The target was a DUF4325 domain-containing protein from Leptospira.

Target sequence, possibly a single domain of the protein: MTFKIFDHIGKSGLDSDKAVRFINEVVVPNSITSEEKIVLDFFGIHNVNSSFVNALFLNLFVKFGSEIVSNRLKVINCRSNIADIVEAGIDYSFERSKELIAT

Starting antibody Fv, with heavy (HC) and light (LC) chains each numbered sequentially: VH: EVQLVESGGDLVKPGGSLKLSCAASGFTFSVAHMSWVRQTPDKRLEWVATILRDPSNIYYPDSVKGRFTISRDNAKNTLYLQMSSLKSEDSAMYYCARQSIWFPLGLSYWGQGTLVTVSA VL: DIVMTQSPSSLTVTAGEKVTMSCTSSQSLYVDKEGNYDLTWYQQKPGQPPKVLIYWAKYRNSGVPDRFTGSGSGTDFTLTISSVQAEDLAVYYCQNDHKGPLTFGGGTKLELK

All structures and binding effects were evaluated in silico, not measured.

Round 1 tested HC F103I in CDR-H3, and the predicted effect was neutral. Phe103 had packed against target Val75, Val86 and Glu87. Isoleucine traded Val86 for Cys78 and Ala83, and its backbone hydrogen-bonded to Glu87. This largely nonpolar patch seemed to accept either hydrophobic shape. Phe103 was kept.

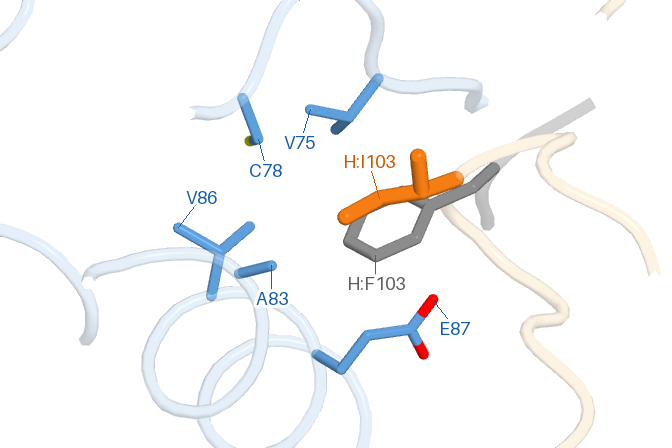
HC F103I near target Val75, Val86 and Glu87, with the old side chain gray, the new one orange and target residues blue. Only one of the repeated predictions is pictured each time, with dashes for its possible hydrogen bonds; only those that persist from model to model count as bonds in the text.

In round 2, HC W102V + LC E34H ranked far worse, and the complex could not be placed reliably. HC Trp102 had lain against target Phe61, Val69, Ser70, Leu73 and Ile90, with a hydrogen bond to Asp91 and a backbone pairing with Val75. LC Glu34, in CDR-L1, had contacted target Met1 and hydrogen-bonded to Thr2. Valine is probably too small to replace the indole, but the two effects could not be separated.

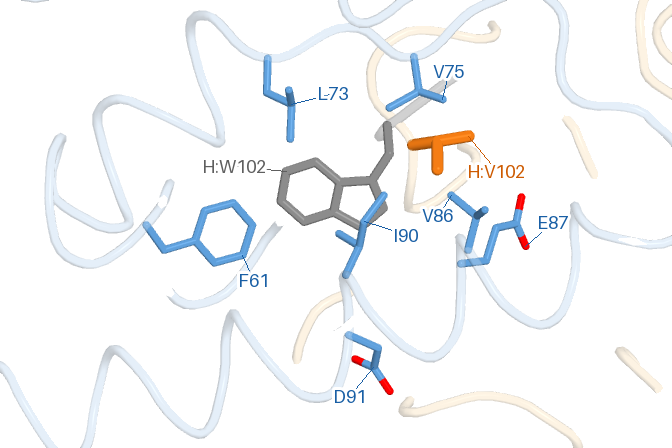
HC W102V with target Phe61, Leu73, Ile90 and Asp91.

HC P104V, in round 3, had a strongly negative predicted effect. Pro104 in CDR-H3 had rested on target strand residues Lys74 and Ile76, whereas valine reached only Lys74. Proline's ring may also have held the loop in shape.

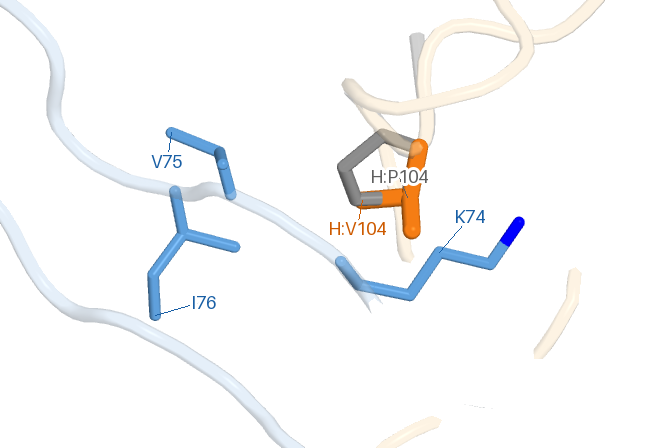
HC P104V beside target Lys74, Val75 and Ile76.

Round 4 introduced LC Y55H, which ranked much worse. This framework tyrosine had packed on target Ile76 and hydrogen-bonded to the Asn77 backbone. The shorter, more polar histidine maintained neither interaction.

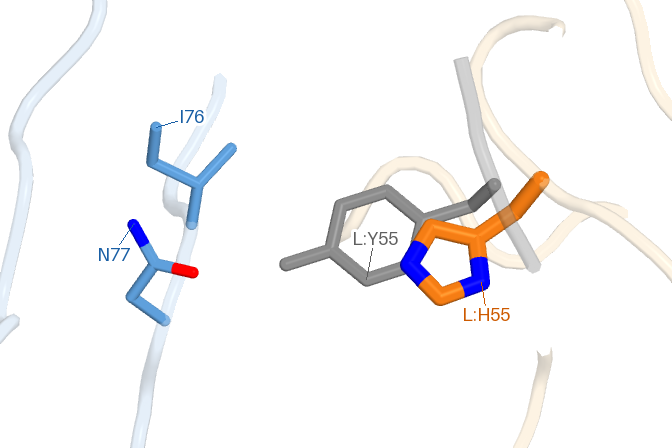
LC Y55H beside target Ile76 and Asn77.

With LC Y55K in round 5, the predicted effect was also strongly negative. Lysine found no lasting partner, while HC Phe103 lost target Val86 and HC Pro104 lost target Lys74. A flexible, charged chain was apparently a poor substitute for a ring against Ile76.

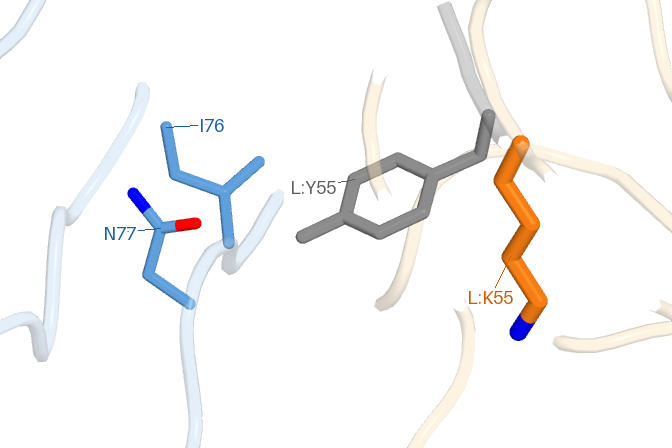
LC Y55K with target Ile76 and Asn77.

Round 6, HC T28S in CDR-H1, left the ranking essentially unchanged. Both residues only grazed target Asp91, so threonine's extra methyl seemed to matter little. Thr28 stayed.

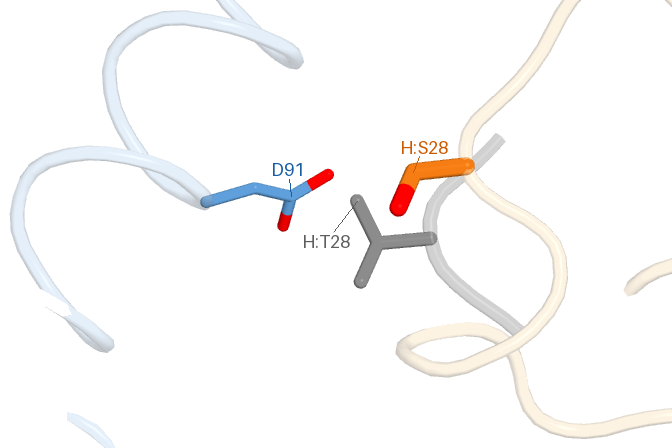
HC T28S near target Asp91.

LC Y59L ranked worse in round 7. Both side chains at this CDR-L2 position packed on target Ile76, so the contacts alone did not explain the drop. A flat ring may have covered the isoleucine better.

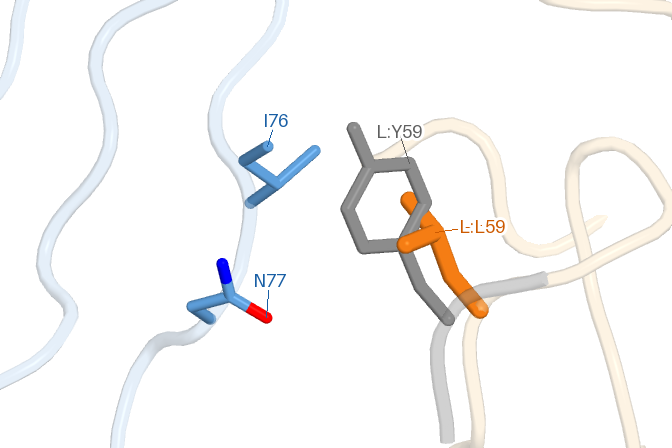
LC Y59L beside target Ile76 and Asn77.

In round 8, LC D32E had a large negative predicted effect and gave no dependable pose. Asp32 in CDR-L1 had only brushed target Lys37, too little contact to explain this. Since the charge was conserved, the longer side chain may have disturbed the loop.

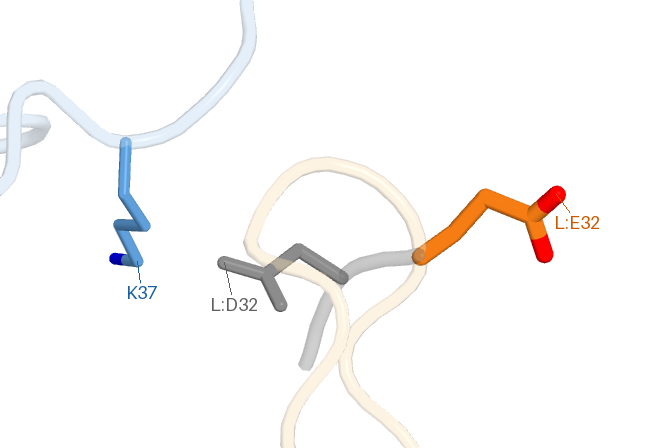
LC D32E near target Lys37, with the variant laid onto the earlier design's pose.

Round 9 combined HC I101Q + W102I and ranked far worse, with the binding mode left uncertain. HC Ile101 had hydrogen-bonded to target Lys74 through its backbone, which glutamine could in principle also do. Losing the broad packing of HC Trp102 was the likelier cause, though this was not isolated.

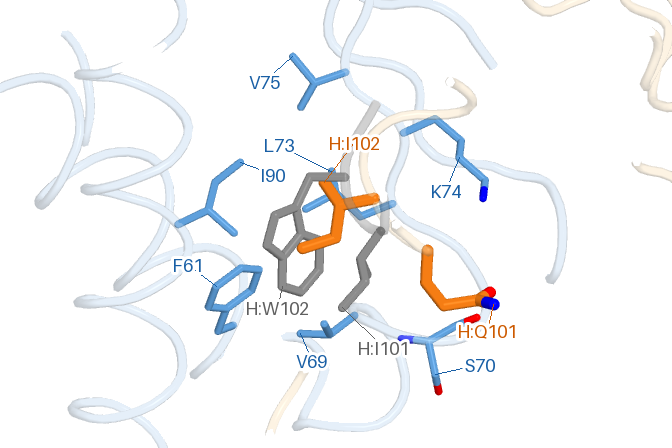
HC I101Q + W102I with target Phe61, Leu73, Lys74, Val75 and Ile90.

The predicted effect of HC R53K in round 10 was negligible. Arg53 in CDR-H2 had hydrogen-bonded to target Ser70 and packed on Phe94. Lysine retained Phe94 and exchanged the hydrogen bond for a salt bridge to Glu95, apparently an even trade. It was not adopted.

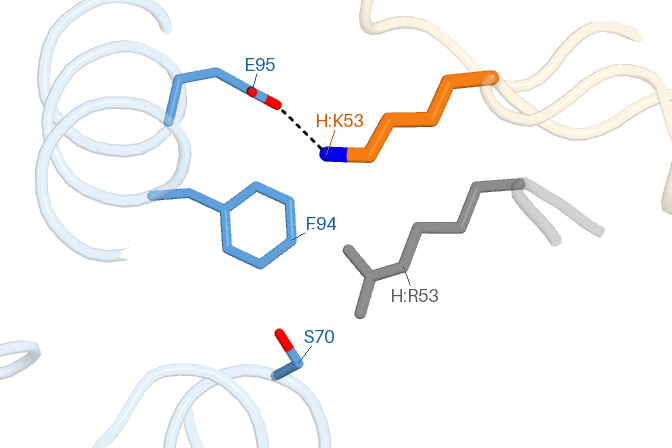
HC R53K among target Ser70, Phe94 and Glu95.

Round 11 tried HC V31L in CDR-H1, and it ranked better. Valine had packed on target helix residues Asp91 and Phe94, while leucine packed only on Asp91. The contacts did not account for the gain, although the longer side chain may have fitted the helix surface more closely. Leu31 entered the working design.

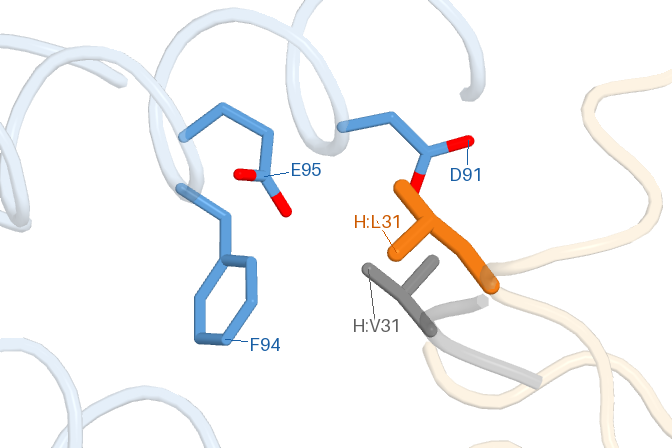
HC V31L against target Asp91, Phe94 and Glu95.

LC Y55F ranked far below the new working design in round 12. Phenylalanine preserved the packing on target Ile76 but lacked the hydroxyl that had bonded to the Asn77 backbone. Elsewhere, LC Ser62 lost a hydrogen bond to target Ser80, and HC Phe103 picked up target Cys78. Together with the histidine and lysine results, this suggested that the site needed both the ring and its hydroxyl.

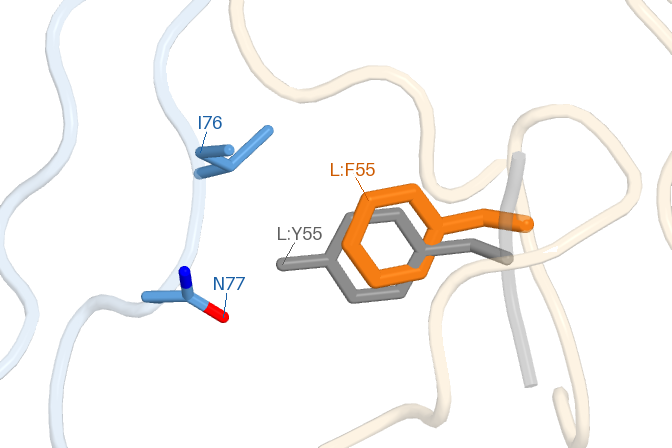
LC Y55F next to target Ile76 and Asn77.

For LC D32R in round 13, the predicted effect was sharply negative. Aspartate had lightly touched target Lys37 and Val39, but arginine held no stable contact. Its neighbors shifted: LC Lys33 switched its salt bridge from target Glu36 to Glu35, and LC Glu34 left target Met1 for Lys37. LC Ser62 also lost a bond to target Ser80. As glutamate had fared badly too, length probably mattered as well as charge.

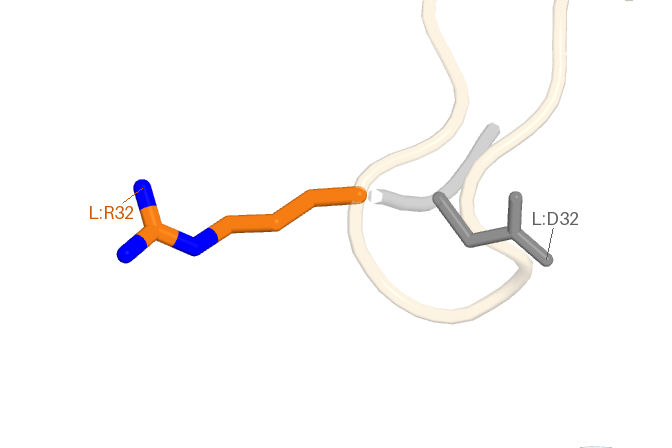
LC D32R, with the old binder laid onto the new pose and no target residue close enough to draw.

Round 14, LC K33T in CDR-L1, ranked about level with the working design. Threonine still packed on target Glu36 and replaced the salt bridge with a hydrogen bond, so a positive charge seemed dispensable here. Lys33 was retained.

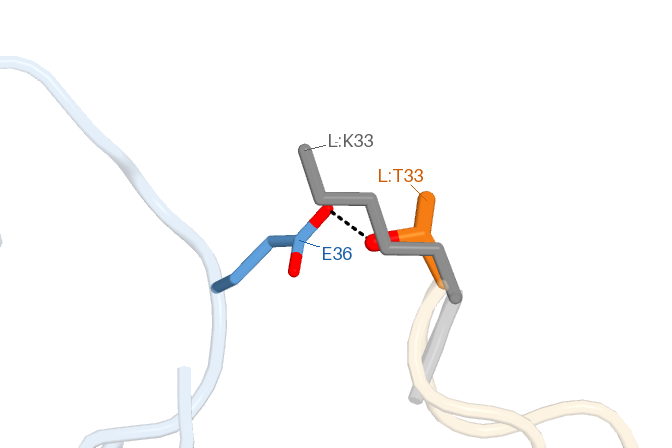
LC K33T beside target Glu36.

In round 15, LC S62L in CDR-L2 ranked much worse. Serine had hydrogen-bonded to both the backbone and side chain of target Ser80. Leucine packed on Cys78 and Arg79 instead, and its nonpolar bulk probably suited this polar loop poorly.

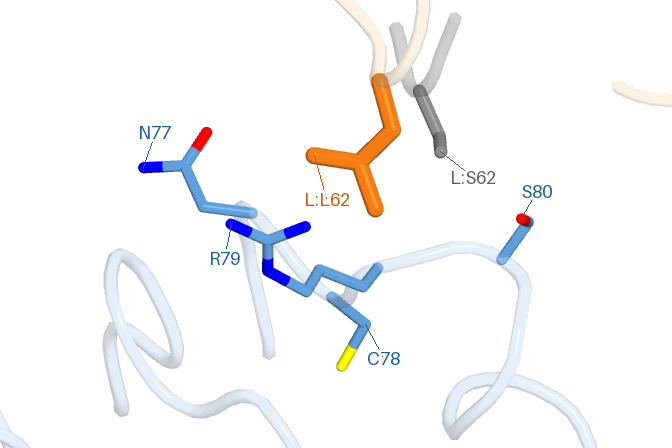
LC S62L near target Cys78, Arg79 and Ser80.

LC Y30P followed in round 16, with a positive predicted effect. Neither residue made sustained contact with the target. However, LC Asp32 now packed on and formed a salt bridge with target Lys37, and LC Glu34 gained a hydrogen bond to the target Met1 backbone, although LC Ser62 lost one to target Ser80. Proline may have acted indirectly by setting the shape of CDR-L1. It was carried forward.

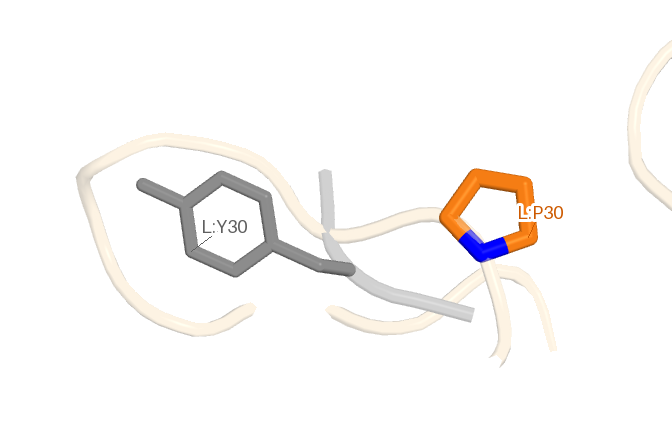
LC Y30P, with no target residue close enough to draw.

Round 17 paired HC R53Y + I101L and ranked better. In the working design, Arg53 had only hydrogen-bonded to target Ser70; tyrosine kept that bond and added packing on Phe94. Leu101 preserved the backbone bond to target Lys74, and HC Phe103 gained target Ala83. The aromatic contact was a plausible contributor, but neither substitution was tested alone. Both joined the working design.

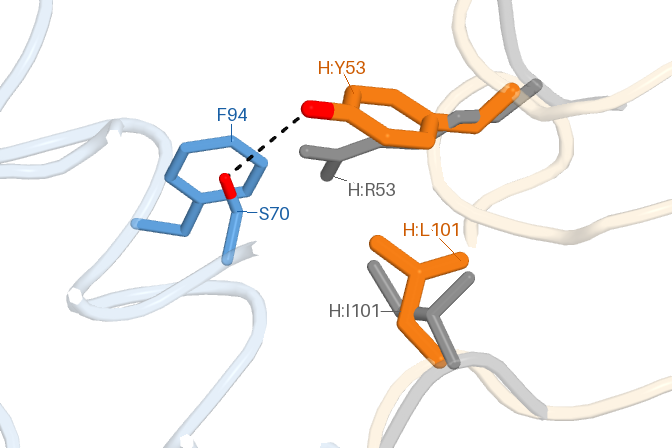
HC R53Y + I101L with target Ser70 and Phe94.

In round 18, HC P104R had a strongly negative predicted effect. Arginine gave up proline's packing on target Ile76 and formed salt bridges with Asp84 and Glu87. LC Ser62 gained a bond to the target Cys78 backbone, but HC Trp102 lost its bond to target Asp91 and LC Asp32 lost target Lys37. As with valine, the loss of Ile76 packing and of proline's rigidity were plausible causes, and the new charge pairs did not compensate.

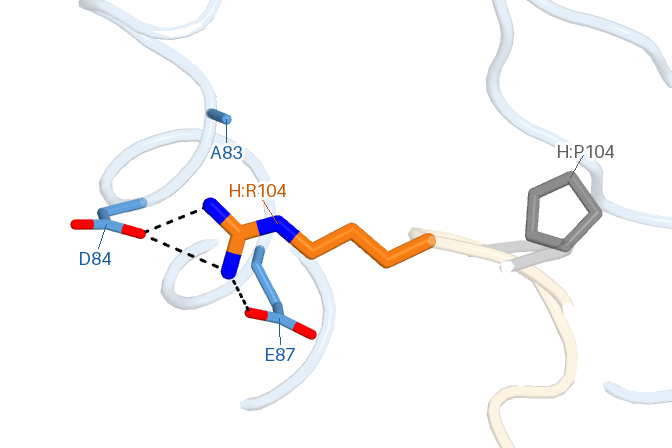
HC P104R near target Ala83, Asp84 and Glu87, with the old binder laid onto the new pose.

The best design was the one from round 17, carrying HC V31L + R53Y + I101L and LC Y30P. It ranked far better than the start, and its interface was predicted with confidence.

Final sequence: VH: EVQLVESGGDLVKPGGSLKLSCAASGFTFSLAHMSWVRQTPDKRLEWVATILYDPSNIYYPDSVKGRFTISRDNAKNTLYLQMSSLKSEDSAMYYCARQSLWFPLGLSYWGQGTLVTVSA VL: DIVMTQSPSSLTVTAGEKVTMSCTSSQSLPVDKEGNYDLTWYQQKPGQPPKVLIYWAKYRNSGVPDRFTGSGSGTDFTLTISSVQAEDLAVYYCQNDHKGPLTFGGGTKLELK

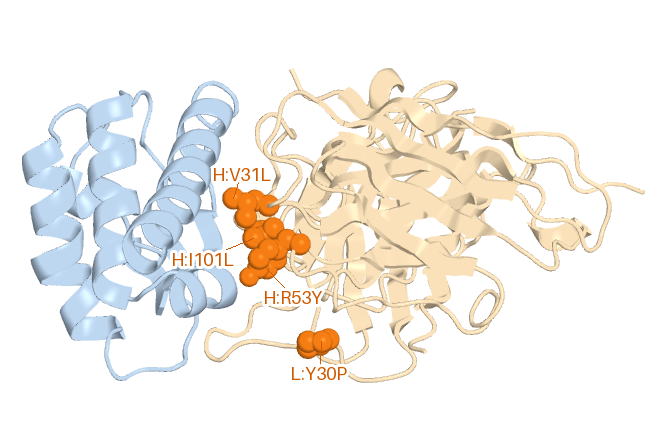
The final complex, with the target pale blue, the binder pale orange and side chains that differ from the start as orange spheres.

Overall, the predictions favored a hydrophobic CDR-H3 tip against the target's strand and helices. HC Trp102 made the broadest contact, spanning target Phe61, Val69, Ser70, Leu73, Ile90 and Phe94, though it was only ever replaced alongside another residue. HC 103 accepted phenylalanine or isoleucine, and HC 104 favored proline. Target Ile76 was best served by rings: HC Pro104 and LC Tyr55, Trp56 and Tyr59, with the Tyr55 hydroxyl reaching the target Asn77 backbone. Around target Phe94, the best design had leucine at HC 31 and tyrosine at HC 53.

At the polar edges, HC Arg98 paired with target Glu87 and LC Glu34 bonded to the target's N-terminus. The predictions preferred a small hydroxyl at LC 62 near target Ser80, and a short acid at LC 32 facing target Lys37, apparently helped by LC Pro30. HC 28 and LC 33 tolerated small polar replacements. They argued against removing the ring or hydroxyl of LC Tyr55, enlarging LC Asp32 or Ser62, and trading HC Pro104 for extra salt bridges.